# Nanobody substitutions against a cyanobacterial DUF3368 protein

The target is a DUF3368 domain-containing protein from Cyanophyceae.

Target sequence: MIDEQLGRQIAIEHNLKITGILGILIEAKRQGFIPLVKPILDDLINIAQFWVNPSLYNRILSIVRES

Starting nanobody, numbered sequentially rather than by an antibody scheme: QVQLQESGGGLVAAGGSLRLSCAASGNIGSILLMGWYRQAPGKERELVASISLSGSTYYADSVKGRFTISRDNAKNTVYLAMASLKPEDTAVYYCAALILIIDSSDHGYPTLRFYWGQGTQVTVSS

Computed backbone of the complex, before any changes:
Amino acid sequence: MIDEQLGRQIAIEHNLKITGILGILIEAKRQGFIPLVKPILDDLINIAQFWVNPSLYNRILSIVRES
Amino acid sequence: QVQLQESGGGLVAAGGSLRLSCAASGNIGSILLMGWYRQAPGKERELVASISLSGSTYYADSVKGRFTISRDNAKNTVYLAMASLKPEDTAVYYCAALILIIDSSDHGYPTLRFYWGQGTQVTVSS
Repeated sequence: MIDEQLGRQIAIEHNLKITGILGILIEAKRQGFIPLVKPILDDLINIAQFWVNPSLYNRILSIVRES
Repeated sequence: QVQLQESGGGLVAAGGSLRLSCAASGNIGSILLMGWYRQAPGKERELVASISLSGSTYYADSVKGRFTISRDNAKNTVYLAMASLKPEDTAVYYCAALILIIDSSDHGYPTLRFYWGQGTQVTVSS
């Protein structure tokens, strides 16, 4: 019972942090601070071992027009 | 706490060369991107060159073939070799880094932050 509530809260917090990181990348490109999101996102996944849902990955690249 | 320390700016004659350096220090997870930006008087700041953790580079059209960016991951340092300098290259040059920071909480997810240097003046005399 308590473990289930704690698990849900941890998942919500993890989701918010992932959204924040990806939002930072989108905004950085919008402001001209980075030329492309995809190389950095790929480095997050492949080198920093971030897990990103594949449909979210594709959506982010679509939003920044790098698909 | 992360700090960026720039060096290498100065006054140089047109056609000359300079090499800028920028070292990152502090509690750093991974530096996903390091880059150089410049702002000339009366103009907006522009991205000059950047290099990713995996080594992918970008150059603004105005500096292609004249500037070379490189990084030394062991030293958390980025370099900008500037050759064939023109008066139009006169600007304050800023180092910036996109850094993955490990949160101080025991179970916190890493955060992603941009850090900026203080800037170094490059002046190219005609």

All structures and binding effects described here were computed, and none were measured.

## CDR2 and CDR3 contacts

The Tyr58Leu and Leu112Gln variant was predicted to bind far less avidly than the starting design, which remained the reference (the best design so far). Binder Tyr58 in CDR2 had rested on target Pro35, and Leu112 in CDR3 on target Ile21, Ile24 and Leu25. The variant could not be placed reliably. A polar glutamine plausibly suited that greasy patch poorly, but losing the tyrosine ring may have mattered too.

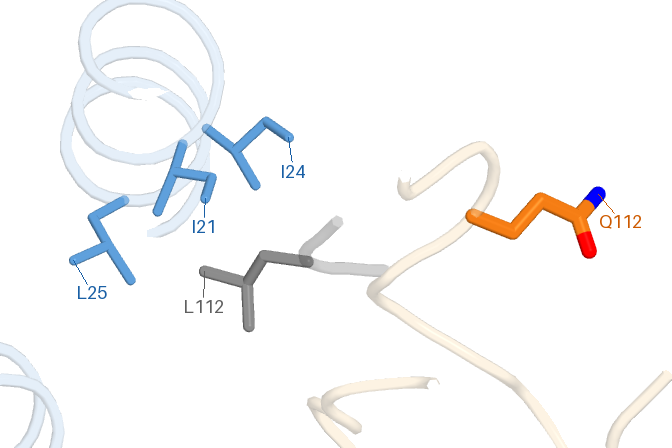
Leu112Gln, overlaid on the earlier pose, with the old side chain gray, the new one orange and target Ile21, Ile24 and Leu25 blue. Only one of the repeated predictions is pictured each time, with dashes for its possible hydrogen bonds; only those that persist from model to model count as bonds in the text.

The predicted affinity conferred by Ser50Gly trailed far behind the reference. Ser50 in CDR2 had only grazed target Pro35, and glycine made no stable contact. So small a loss hardly explained the result; glycine's flexibility may have unsettled the base of the loop.

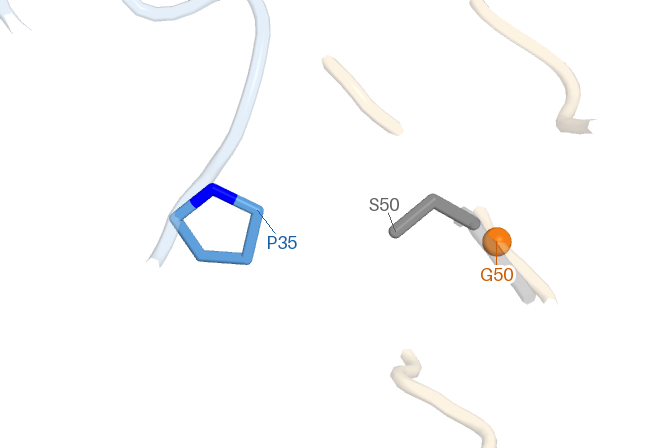
Ser50Gly beside target Pro35.

Introducing Leu53His and Tyr109Trp left predicted affinity about level, and the reference stayed. His53 in CDR2 still lay against target Ile47, and Trp109 in CDR3 against target His14 and Lys17. Elsewhere, binder Ser54 lost its hydrogen bonds to target Asp43, and Leu100 lost touch with target Phe50. The larger rings may have offset those losses.

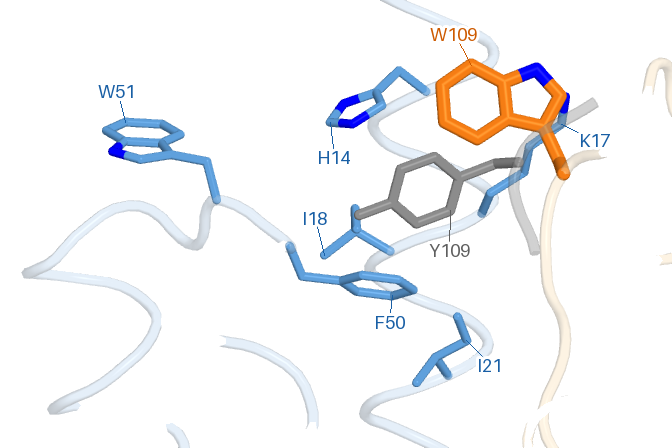
Tyr109Trp with target His14, Lys17, Ile21 and Phe50.

With Ser54Tyr, affinity was expected to fall sharply. Ser54 in CDR2 had hydrogen-bonded to target Asp43 through its backbone and side chain, whereas the tyrosine variant gave no trustworthy pose. A small hydroxyl group suits a nearby carboxylate, and tyrosine probably held its own too far out.

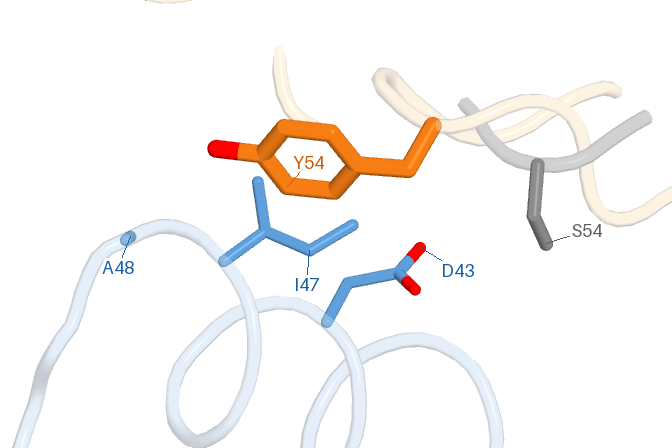
Ser54Tyr near target Asp43, Ile47 and Ala48.

Gly108Phe came out on par with the reference in predicted binding and was not kept. Neither residue at this CDR3 position made lasting contact with the target, so the added ring apparently found nothing to hold.

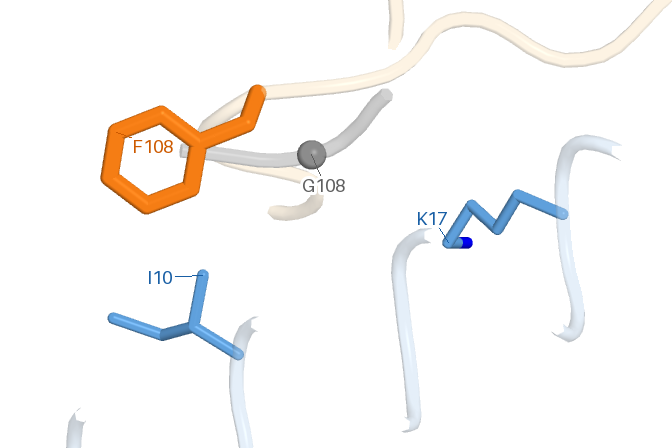
Gly108Phe with target Ile10 and Lys17.

## CDR1 and the surface around target Ile40

The Leu33Phe variant was predicted to bind more avidly and became the reference. Leu33 in CDR1 had touched target Ile34 and Ile40; phenylalanine kept these and also reached target Pro35. Binder Leu53 gained contact with target Asp43, while Phe114 lost target Ile34. The broader ring may have covered this nonpolar surface better in this background.

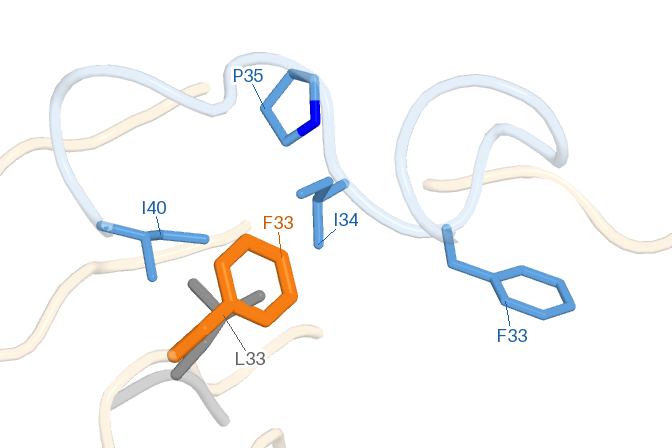
Leu33Phe with target Phe33, Ile34, Pro35 and Ile40.

The modelled affinity conferred by Leu32Met exceeded that of the reference, so it was carried forward with Leu33Phe. Leu32 in CDR1 had sat against target Ile40 and Leu44, whereas methionine lay against Asp43 and Leu44. Its flexible, unbranched chain perhaps fitted more easily along the target helix.

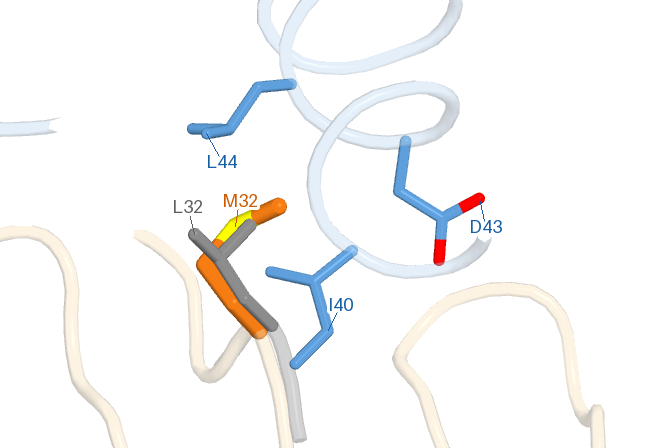
Leu32Met with target Ile40, Asp43 and Leu44.

## CDR3 at target Phe50

Introducing Pro110Gln kept predicted affinity about the same, and the substitution was set aside. Both residues leaned on target Phe50, suggesting that this CDR3 contact did not depend on proline's rigid ring.

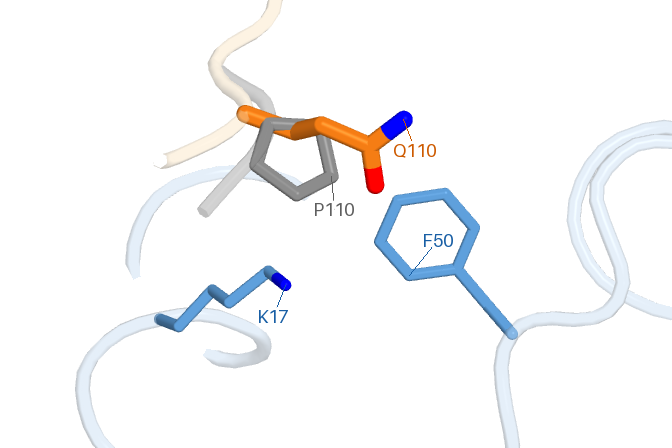
Pro110Gln with target Lys17 and Phe50.

## CDR2 at target Pro39 and Asp43

With Ser52Thr and Ser56Asn together, affinity was expected to increase, and both entered the reference. Thr52 preserved serine's hydrogen bond to target Asp43 while adding a methyl group. Asn56 settled against target Pro39, which serine had merely brushed. Either could have supplied the gain, since neither was made alone.

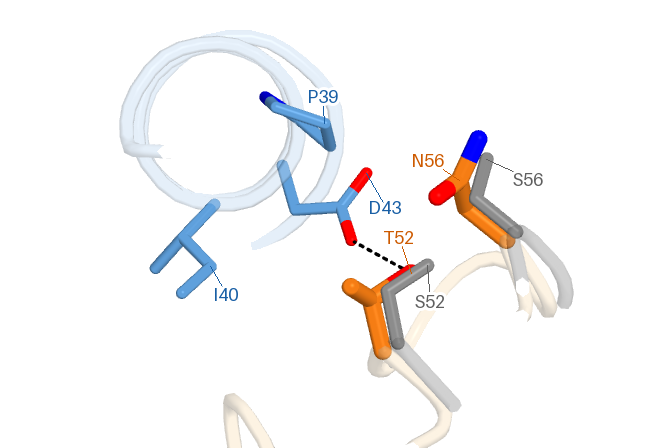
Ser52Thr and Ser56Asn with target Pro39, Ile40 and Asp43.

Thr52Asp gave a binder predicted to be looser than the reference and was dropped. It replaced the hydrogen bond to target Asp43 with a neighbouring negative charge, so repulsion was the likely cause. Binder Leu53 also lost a backbone hydrogen bond to that aspartate, and Asn56 left target Pro39. New contacts from binder Phe114 to target Ala28 and Ile34 evidently did not compensate.

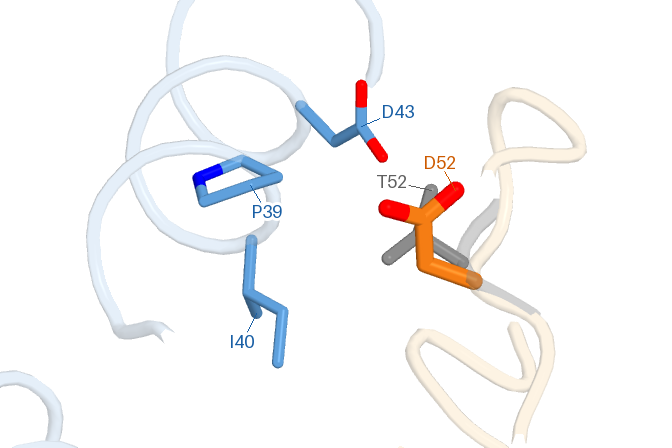
Thr52Asp with target Pro39, Ile40 and Asp43.

## CDR3 at target His14 and Lys17

The Tyr109His variant was predicted to bind about as well as the reference, which was retained. Tyrosine had touched target His14 and Lys17, but the smaller histidine reached only Lys17. Binder Asp106 lost its salt bridge to that lysine, while Pro110 picked up target Ile21. This region seemed able to trade contacts at little cost.

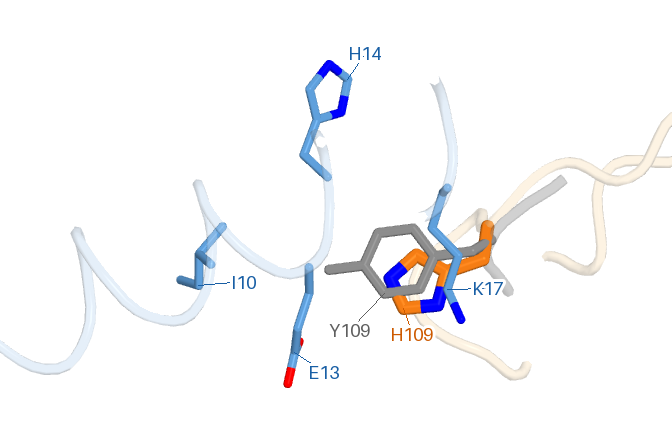
Tyr109His with target Ile10, Glu13, His14 and Lys17.

## The target loop from Phe33 to Pro35

The predicted affinity conferred by reverting binder position 33, Phe33Leu, roughly equalled that of the reference, so phenylalanine stayed. Leucine kept target Ile34 and Ile40 but gave up Pro35. Binder Phe114 regained target Ile34, and Leu53 lost its backbone hydrogen bond to target Asp43. The ring's earlier advantage thus seemed to depend on background, perhaps mattering less with Met32, Thr52 and Asn56 present.

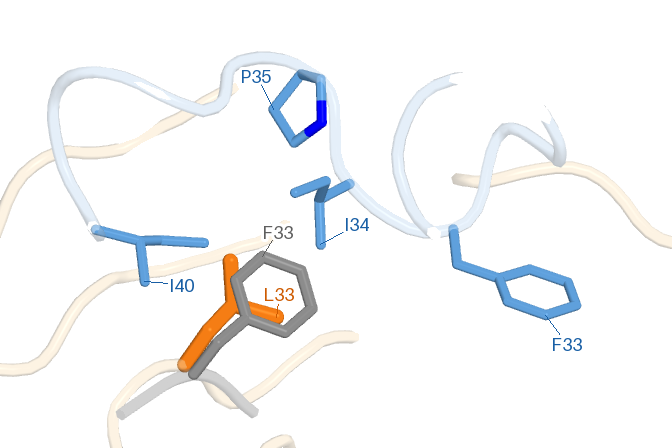
Binder Phe33Leu with target Phe33, Ile34, Pro35 and Ile40.

Introducing Phe114Gln made little difference to predicted affinity, and it was not adopted. Glutamine in CDR3 rested on target Phe33 as phenylalanine had, and binder Ala96 joined that contact. The framework's Tyr37 and Trp116 also met this target ring, which may have made an aromatic at 114 dispensable.

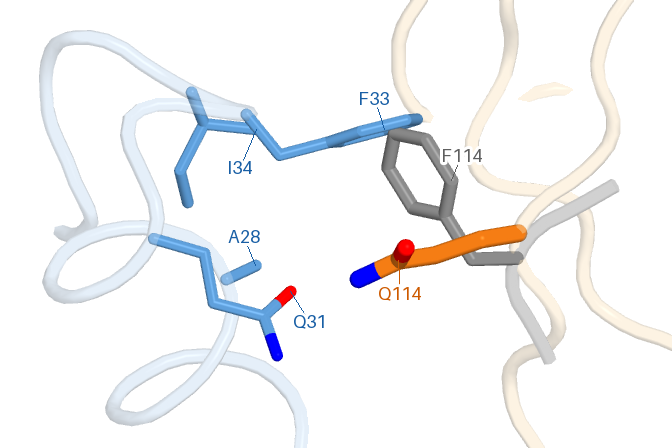
Phe114Gln with target Ala28, Gln31, Phe33 and Ile34.

With Phe114Leu, affinity was expected to stay put, and the reference was unchanged. Leucine also maintained the contact with target Phe33. Aromatic, polar and aliphatic side chains had therefore all served similarly here.

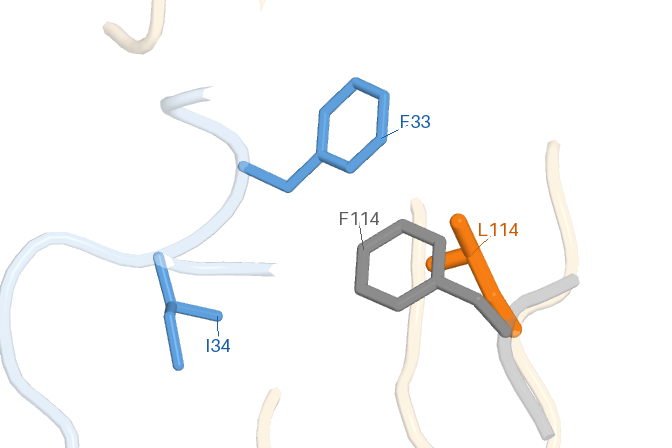
Phe114Leu with target Phe33 and Ile34.

## Binder loops along target Pro39 to Ile47

Leu53Pro was predicted to be on par with the reference and was not taken up. Leucine had contacted target Ile47 and donated a backbone hydrogen bond to target Asp43. Proline, which has no backbone NH, only skimmed these residues. The contacts did not explain why this cost so little.

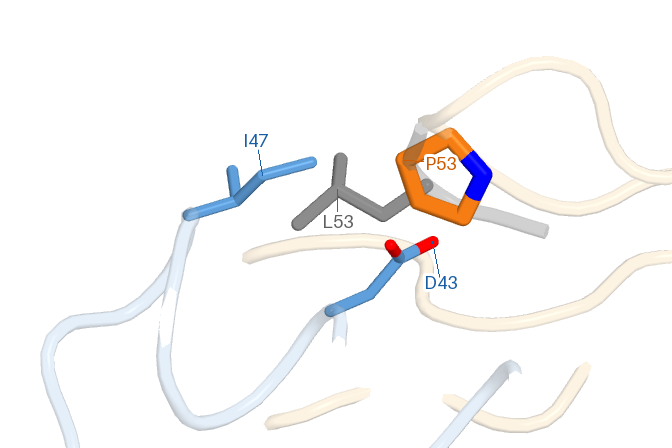
Leu53Pro with target Asp43 and Ile47.

The Ser54Tyr variant, now built on the updated reference, was predicted to bind less avidly and was discarded. Tyrosine kept the backbone hydrogen bond to target Asp43, but its side chain simply lay against the aspartate instead of bonding to it. Binder Met32 gained target Ile47, and Leu100 lost target Phe50. The penalty was milder than before, though it again suggested that serine's compact hydroxyl fitted better.

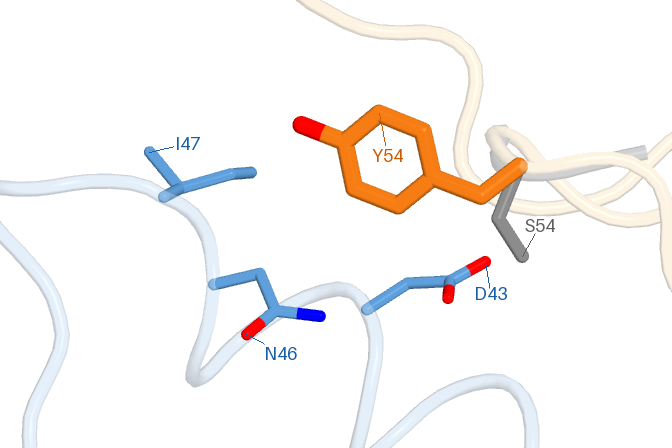
Ser54Tyr with target Asp43, Asn46 and Ile47.

The modelled affinity conferred by Asn56Thr about matched that of the reference, so asparagine remained. Threonine made the same contact with target Pro39, implying that the amide itself was not needed.

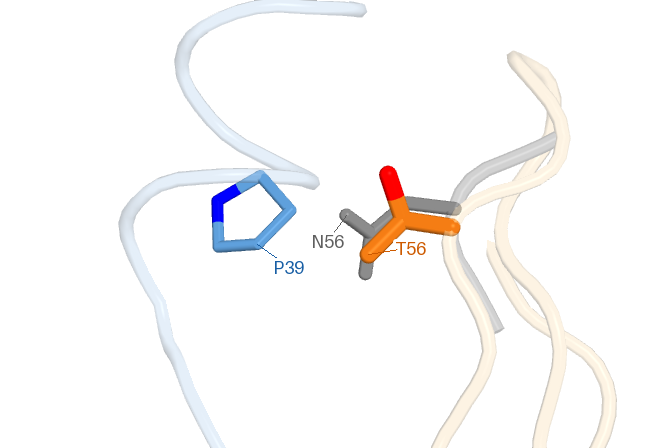
Asn56Thr beside target Pro39.

Introducing Met32Leu and Ser54Met lowered predicted affinity, and neither was kept. Leu32 returned to target Ile40 and Leu44, leaving Asp43. Met54 retained the backbone hydrogen bond and touched target Asp43 and Ile47, but had no hydroxyl to offer. Binder Thr52 and Leu53 also lost their hydrogen bonds to Asp43. Both substitutions ran against earlier results at their positions, so either could have contributed.

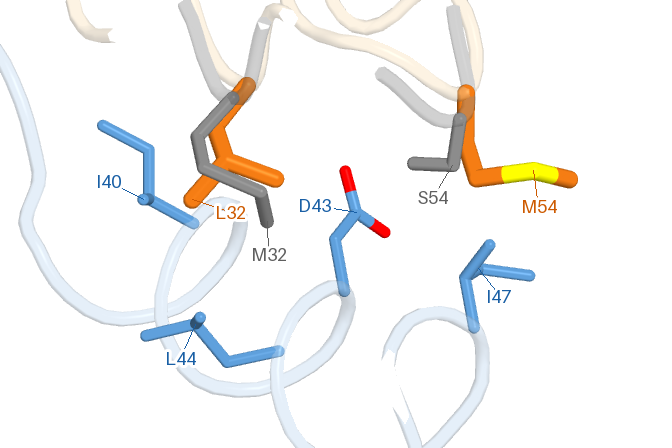
Met32Leu and Ser54Met with target Ile40, Asp43, Leu44 and Ile47.

## The whole interface

The best design carried Leu32Met, Leu33Phe, Ser52Thr and Ser56Asn. It was predicted to bind far better than the starting nanobody, with a confidently modelled interface.

Final sequence: QVQLQESGGGLVAAGGSLRLSCAASGNIGSIMFMGWYRQAPGKERELVASITLSGNTYYADSVKGRFTISRDNAKNTVYLAMASLKPEDTAVYYCAALILIIDSSDHGYPTLRFYWGQGTQVTVSS

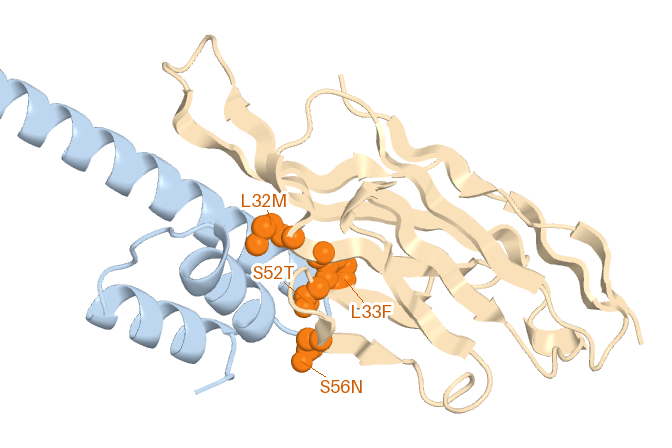
The final complex, with the target pale blue, the binder pale orange and side chains that differ from the start as orange spheres.

The predictions favored a largely hydrophobic binding face with a polar cluster around target Asp43. That cluster worked best with small hydroxyl side chains, binder Thr52 and Ser54. In CDR1, methionine was preferred at 32 against target Asp43 and Leu44. Phenylalanine at 33 covered target Ile34, Pro35 and Ile40, although leucine later did about as well. Asparagine or threonine at binder 56 suited target Pro39.

The models also supported keeping binder Leu112 on target Ile21, Ile24 and Leu25, and Tyr58 on target Pro35, though these were only changed together. Framework Tyr37, Leu47 and Trp116 and CDR3 Leu98 and Leu100 contributed contacts but were never varied. Binder positions 53, 108, 109, 110 and 114 accepted the substitutions tried without a predicted gain.

The predictions argued against glycine at binder 50, a negative charge at 52, the paired Tyr58Leu and Leu112Gln change, and bulky replacements for Ser54 that gave up its side-chain hydrogen bond to target Asp43.